# Fitting a nanobody to a charged and aromatic surface

How can one binder satisfy both charged side chains, which need partners when they leave water, and aromatic rings, which favor burial? This site on a bacterial ParB domain protein nuclease poses that problem. All structures and binding effects here are computed predictions, with no experimental measurements behind them.

Target sequence: MNIFIKDILSIQPSQLYINKEKLGRVNKYLDSVNIEDINPLPIKKIGNNIFFTDGHTRAYALYKRGIRKIKVYWDKDDLDWDFYLNCVCLCKEEKIYSIKDLEDKIVDPEDYFELWIKRCEKMYDDLKASSN

Starting nanobody (VHH): QVKLEESGGGSVQAGGSLRLSCAASGHIYDDYYMGWFRQVPGKEREGVARITSFGGFAWYADSVRDRFTISQDNAKNTVYLQMNSLKLEDTAIYYCTLSRPISDRYGRDGLVWGQGTQVTVSS

Predicted structure:
Amino acid sequence: MNIFIKDILSIQPSQLYINKEKLGRVNKYLDSVNIEDINPLPIKKIGNNIFFTDGHTRAYALYKRGIRKIKVYWDKDDLDWDFYLNCVCLCKEEKIYSIKDLEDKIVDPEDYFELWIKRCEKMYDDLKASSN
Amino acid sequence: QVKLEESGGGSVQAGGSLRLSCAASGHIYDDYYMGWFRQVPGKEREGVARITSFGGFAWYADSVRDRFTISQDNAKNTVYLQMNSLKLEDTAIYYCTLSRPISDRYGRDGLVWGQGTQVTVSS
Repeated sequence: MNIFIKDILSIQPSQLYINKEKLGRVNKYLDSVNIEDINPLPIKKIGNNIFFTDGHTRAYALYKRGIRKIKVYWDKDDLDWDFYLNCVCLCKEEKIYSIKDLEDKIVDPEDYFELWIKRCEKMYDDLKASSN
Repeated sequence: QVKLEESGGGSVQAGGSLRLSCAASGHIYDDYYMGWFRQVPGKEREGVARITSFGGFAWYADSVRDRFTISQDNAKNTVYLQMNSLKLEDTAIYYCTLSRPISDRYGRDGLVWGQGTQVTVSS
């Protein structure tokens, strides 16, 4: 795993919402650790898109604490990159271009499930149906 | 990186109960699903139950709904499957899985798989 530094605002989100309850737990964790000891965040590059593949809540919490330079690594898992690019496009359509833009997207856990998790499941089903 | 270790399988009479455990170790993502698939020899694996790391939302196969309960202990990175009212048709190898939310579709894309544990239900 090769770790390097990026500007947190230079990375495109692939998630449209933040779970408020999880944000609370992440903030408690960040209060108890040194920033230098935080695990790196996974990112992926496809074409001109460099985007988070996980850790949006932790990235948002770091941003709110004034952190701009974060440790990252290239995500090497074999994931559905076409689906990820659809999520990136959805974020851009909603004018979410960086983690800072998620400030108005913090929702309670029930809404996070309905607005994001269920939406992603439907988007995934629709994408796989049309690509068959 | 991530390793899964199942336990708790075995033999039980129909109507009985078993509890499966799966502990995750290594590099763990911020958001993930953990869950259980099962496979009867000669058939494809089928999803049984899964739970999110980010809110504890659970899904169940229709065939096990109301009989099985998935739960998690985040402090131990462990999930449990409580299997009640077991039937002959629940006999299978049960696999613990870990998946990532965006790529996971009811176990189509289990990223990490345990070795499996046999569950045998007899009359």

Numbering runs sequentially along each chain, without an antibody scheme, and residues belong to the nanobody unless marked as the target's. Each mutant is compared with the parent sequence, the best design so far.

## p.Phe57Leu, p.Ser99Gly and p.Ile102Leu

Phe57 in CDR2 rests on target Pro109 and Phe113. In CDR3, Ser99 has no lasting contact, and Ile102 meets target Phe83 and Tyr84. With leucine, glycine and leucine in their places, does the mutant hold on as well?

Yes, and it is predicted to hold better, becoming the parent sequence. Leu57 keeps target Phe113, Leu102 meets target Phe83 and Cys120, and Leu111 gains target Leu79, although Phe54 loses target Ile117. Nonpolar packing may improve, but no substitution can be credited alone.

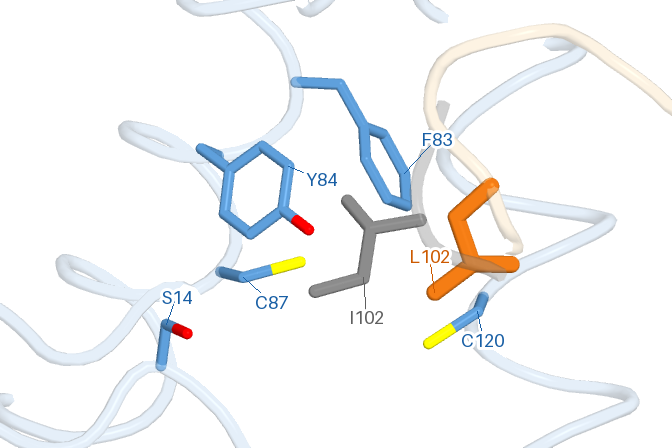
The p.Ile102Leu substitution, old side chain gray and new orange, with target Phe83, Tyr84 and Cys120 in blue. Here and below, any dashes link polar atoms that lie close in one sampled model; the text goes by what most predictions agree on, which may be fewer bonds.

## p.Tyr106Val

Tyr106 in CDR3 lies against target Glu121. If we introduce valine, does binding go down?

Yes, predicted binding drops sharply, and no reliable pose emerges. Valine is probably too short to replace the ring.

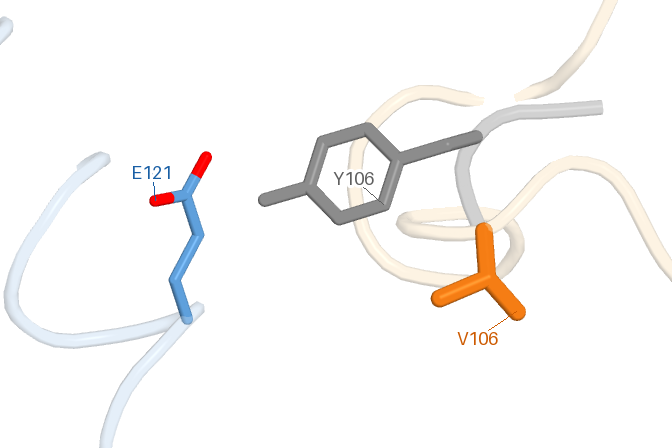
The p.Tyr106Val substitution beside target Glu121.

## p.Tyr29Asn and p.Ser103Tyr

Tyr29 in CDR1 hydrogen-bonds to target Asp77, and Ser103 in CDR3 touches target Leu79. Would binding suffer with asparagine and tyrosine, respectively?

Yes, modelled binding suffers badly, and the nanobody cannot be placed with confidence. A lost hydrogen bond or crowding at position 103 could be responsible.

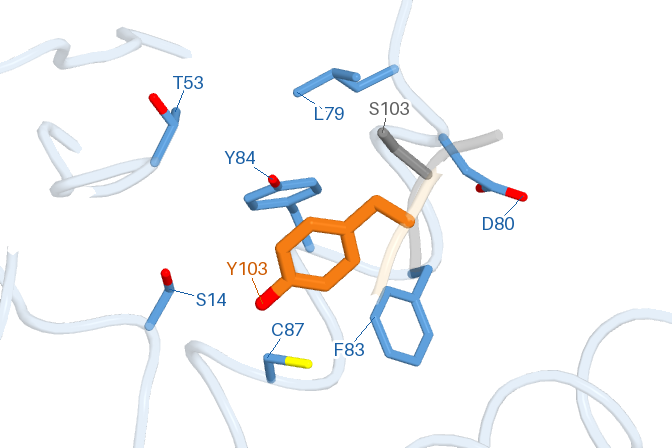
The p.Ser103Tyr substitution near target Leu79, Phe83 and Tyr84.

## p.Leu102Ile, p.Tyr106Leu and p.Leu111Gln

Within CDR3, Leu102 contacts target Phe83 and Cys120, Tyr106 target Glu121, and Leu111 target Leu79. True or false: isoleucine, leucine and glutamine here would outperform the parent sequence?

False, the mutant is predicted to underperform. Ile102 trades target Cys120 for target Tyr84, Leu106 finds no stable partner, and Gln111 only grazes target Leu79. Reduced packing is a plausible cause, though the effects cannot be separated.

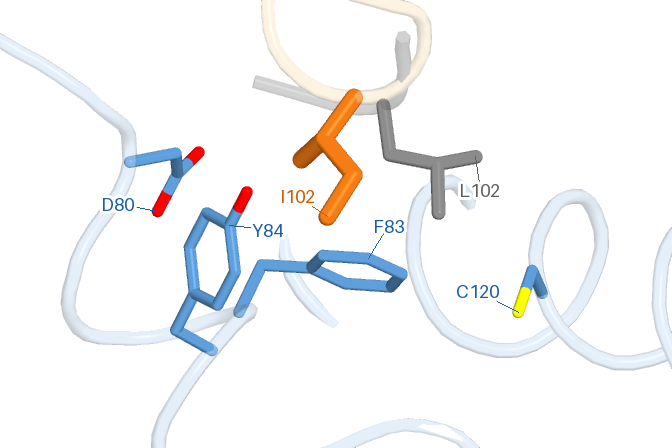
The p.Leu102Ile substitution among target Phe83, Tyr84 and Cys120.

## p.Tyr29Phe, p.Phe54Val and p.Ser103Thr

Tyr29 bonds to target Asp77, Phe54 in CDR2 leans on target Lys22, and Ser103 touches target Leu79. Do phenylalanine, valine and threonine compromise binding?

Yes, they compromise predicted binding. Phe29 lies against target Asp54, Val54 keeps target Lys22, and Thr103 meets target Phe83, Cys120 and Tyr124, while Tyr106 leaves target Glu121. The new packing may not repay that loss and the missing hydrogen bond.

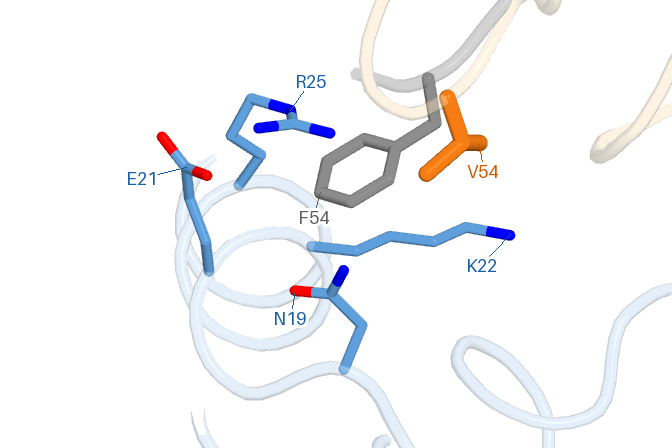
The p.Phe54Val substitution near target Asn19, Lys22 and Arg25.

## p.Asp30Lys and p.Phe54Tyr

Asp30 in CDR1 forms a salt bridge with target Arg58, touches target Gly55, and makes a backbone hydrogen bond to the like-charged target Asp54. Phe54 contacts target Lys22. With lysine and tyrosine, does the mutant hold on as well?

No, it is predicted to hold far less well, with no trustworthy pose. Lysine might repel target Arg58, although the added hydroxyl at position 54 could also matter.

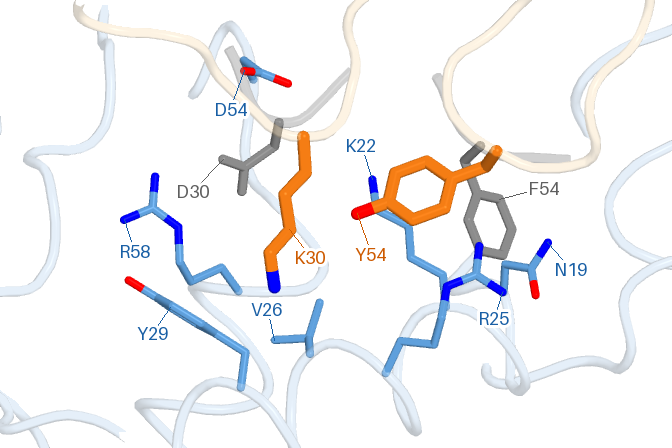
The p.Asp30Lys and p.Phe54Tyr mutant laid onto the parent's pose, near target Lys22, Asp54 and Arg58.

## p.Thr52Asn and p.Ser53Asn

Neither Thr52 nor Ser53 in CDR2 touches the target consistently. If we make both asparagine, does binding go down?

No, computed binding goes up, and both substitutions join the parent sequence. Backbone hydrogen bonds appear from Asn53 to target Arg25, Asp30 to target Lys22, and Phe54 to target Asn19, while His27 meets target Met1. The pair may help the loops settle against the target.

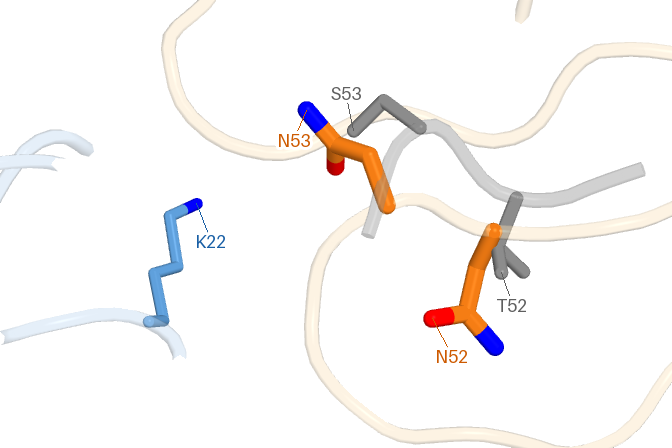
The p.Thr52Asn and p.Ser53Asn substitutions near target Lys22.

## p.Arg100Tyr

Arg100 in CDR3 forms salt bridges with target Asp75 and Asp77, hydrogen-bonds to target Thr53, and lies against target Leu79. Would binding suffer with tyrosine?

Yes, predicted binding suffers severely. Tyr100 keeps no lasting contact, the pose shifts, and His27 and Asp30 lose contacts too. The arginine's charge probably anchors the nanobody in this acidic patch.

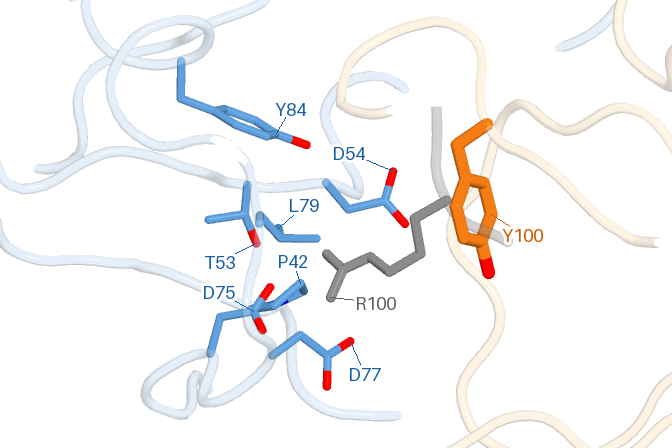
The p.Arg100Tyr substitution among target Thr53, Asp75, Asp77 and Leu79.

## p.Asn53Ser and p.Tyr106Leu

Asn53 makes a backbone hydrogen bond to target Arg25, and Tyr106 rests on target Glu121. True or false: serine and leucine would outperform them?

False, the mutant underperforms in the prediction. Leu106 still reaches target Glu121, but Ser53 only brushes target Arg25. Target Lys22 loses its bond from Asp30 while gaining packing from Phe54. Lost hydrogen bonds, the missing ring, or both may explain the decline.

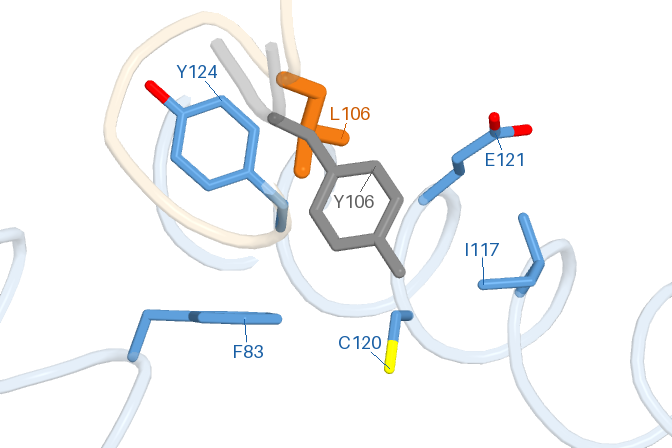
The p.Tyr106Leu substitution near target Cys120, Glu121 and Tyr124.

## p.Tyr106Phe

Phenylalanine removes only the hydroxyl from Tyr106, the neighbor of target Glu121. Does that compromise binding?

No, predicted binding roughly matches that of the parent sequence, which keeps tyrosine. Phe106 contacts target Phe83, Cys120, Glu121 and Tyr124. The hydroxyl appears dispensable, and the broader contact brings no clear gain.

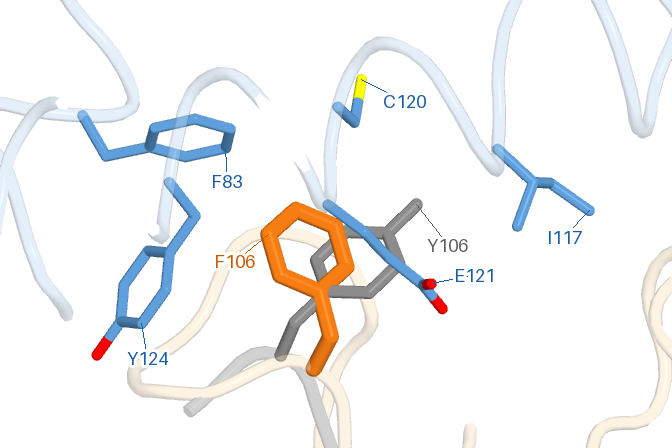
The p.Tyr106Phe substitution among target Phe83, Cys120, Glu121 and Tyr124.

## p.Asp31Asn

Asp31 in CDR1 forms a salt bridge with target Lys22 and a backbone hydrogen bond to target Asp54, whose negative charge sits close by. Does the neutral asparagine mutant hold on as well?

No, it is expected to hold less well. Asn31 hydrogen-bonds to both partners, and Leu102 and Tyr106 gain contacts, but Asn53 and Arg100 lose hydrogen bonding. The salt bridge seems worth more than relief from repulsion.

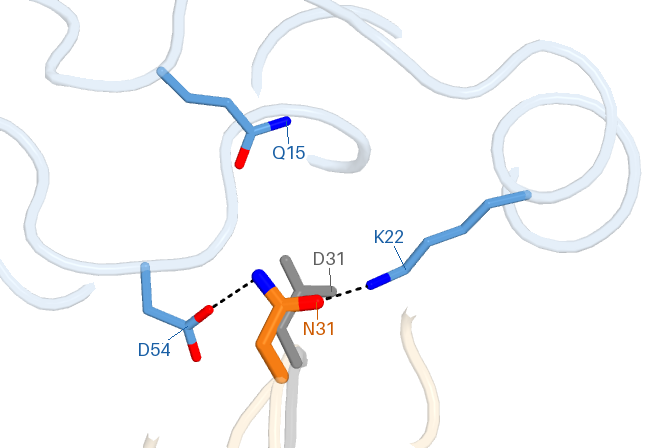
The p.Asp31Asn substitution beside target Gln15, Lys22 and Asp54.

## p.Asp31Gly, p.Asp104Asn and p.Arg105Lys

Asp31 pairs with target Lys22. In CDR3, Asp104 skims target Tyr124, and Arg105 rests against it. If we introduce glycine, asparagine and lysine, does binding go down?

Yes, modelled binding drops. Gly31 retains only the backbone bond to target Asp54, while Asn104 and Lys105 scarcely reach target Asp78 and Tyr124, respectively. Losing the salt bridge again may contribute.

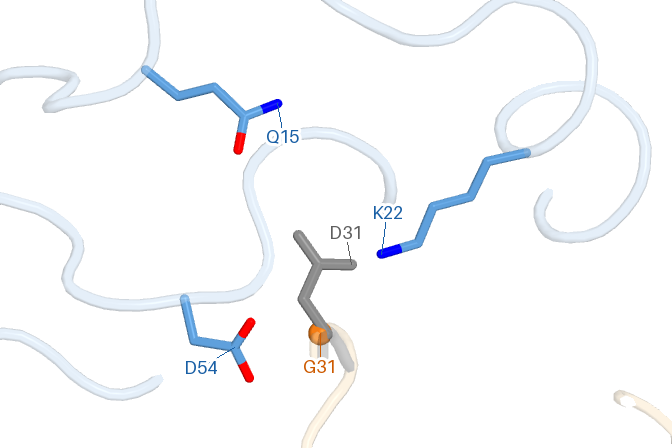
The p.Asp31Gly substitution beside target Gln15, Lys22 and Asp54.

## p.Asn53Val and p.Leu57Thr

Asn53 bonds to target Arg25, and Leu57 lies against target Phe113. Would binding suffer with valine and threonine?

Yes, computed binding suffers. Neither new residue holds a contact. Phe54 exchanges target Asn19 and Ile117 for target Lys22 and Arg25, suggesting that CDR2 sits less favorably.

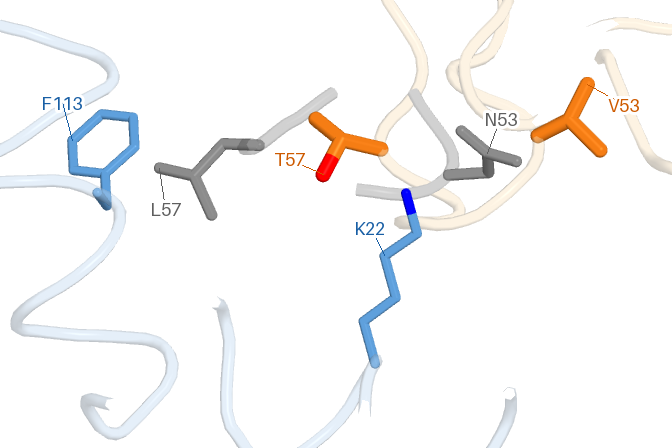
The p.Asn53Val and p.Leu57Thr substitutions with target Lys22 and Phe113.

## p.Leu111Gln

Leu111 now only grazes target Asp77 and Leu79. True or false: glutamine alone would outperform the parent sequence?

True, it is predicted to bind better and is carried forward. Gln111 merely brushes target Asp77, so its own contacts do not explain the gain. Elsewhere, framework Asn74 meets target Arg25, and Leu102 and Tyr106 reach target Tyr124, though Arg100 loses a bond to target Thr53. The benefit may be indirect, and this substitution's earlier companions may have masked it.

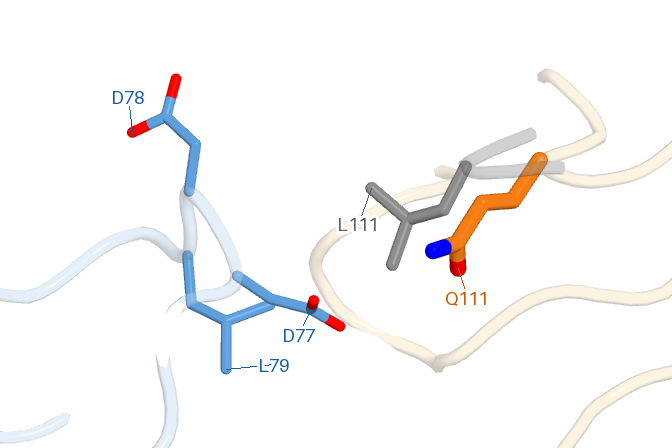
The p.Leu111Gln substitution near target Asp77, Asp78 and Leu79.

## p.Tyr106Val alongside Gln111

Tyr106 now lies across target Cys120, Glu121 and Tyr124. Does valine compromise binding in this setting?

Yes, predicted binding weakens. Val106 has no steady partner, and Leu102 loses target Tyr84. Arg100 regains hydrogen bonds to target Thr53, and Arg105 forms a salt bridge with target Asp125, but these apparently cannot replace the ring's packing.

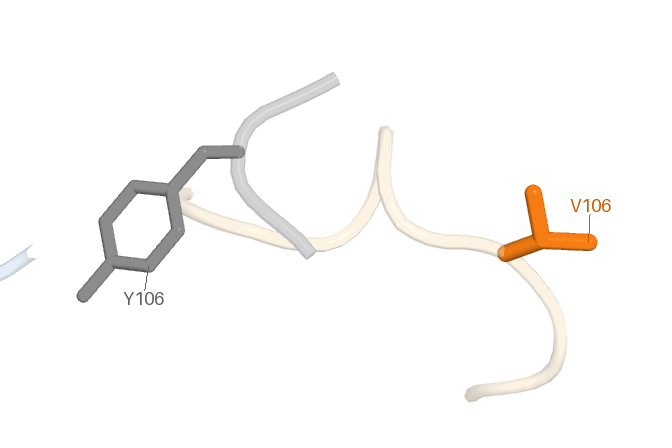
The p.Tyr106Val site, with the parent laid onto the mutant's pose and no target residue close enough to draw.

## What this target asks of a binder

The best design carries p.Thr52Asn, p.Ser53Asn, p.Phe57Leu, p.Ser99Gly, p.Ile102Leu and p.Leu111Gln. It is predicted to bind far better than the start, with a confidently modelled interface.

Final sequence: QVKLEESGGGSVQAGGSLRLSCAASGHIYDDYYMGWFRQVPGKEREGVARINNFGGLAWYADSVRDRFTISQDNAKNTVYLQMNSLKLEDTAIYYCTLGRPLSDRYGRDGQVWGQGTQVTVSS

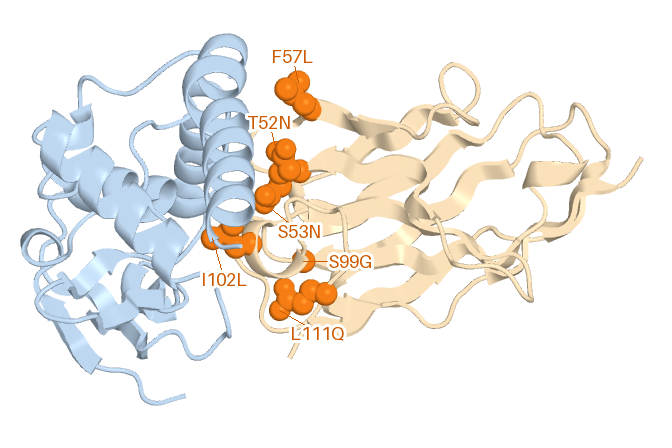
The final complex, target pale blue and nanobody pale orange, with side chains that differ from the start as orange spheres.

The predictions favor matched charges: Arg100 facing target Asp75 and Asp77, Asp31 facing target Lys22, and probably Asp30 facing target Arg58. They also favor tyrosine or phenylalanine at position 106, against the helix bearing target Glu121, and polar glutamine at the peripheral position 111.

Support is less direct for residues changed only in groups: Leu102 and Leu57 against the target's aromatic rings, Tyr29 bonding to target Asp77, and asparagines at positions 52 and 53. The predictions argue against removing the paired charges or replacing the ring at position 106 with valine, even when new contacts appear elsewhere.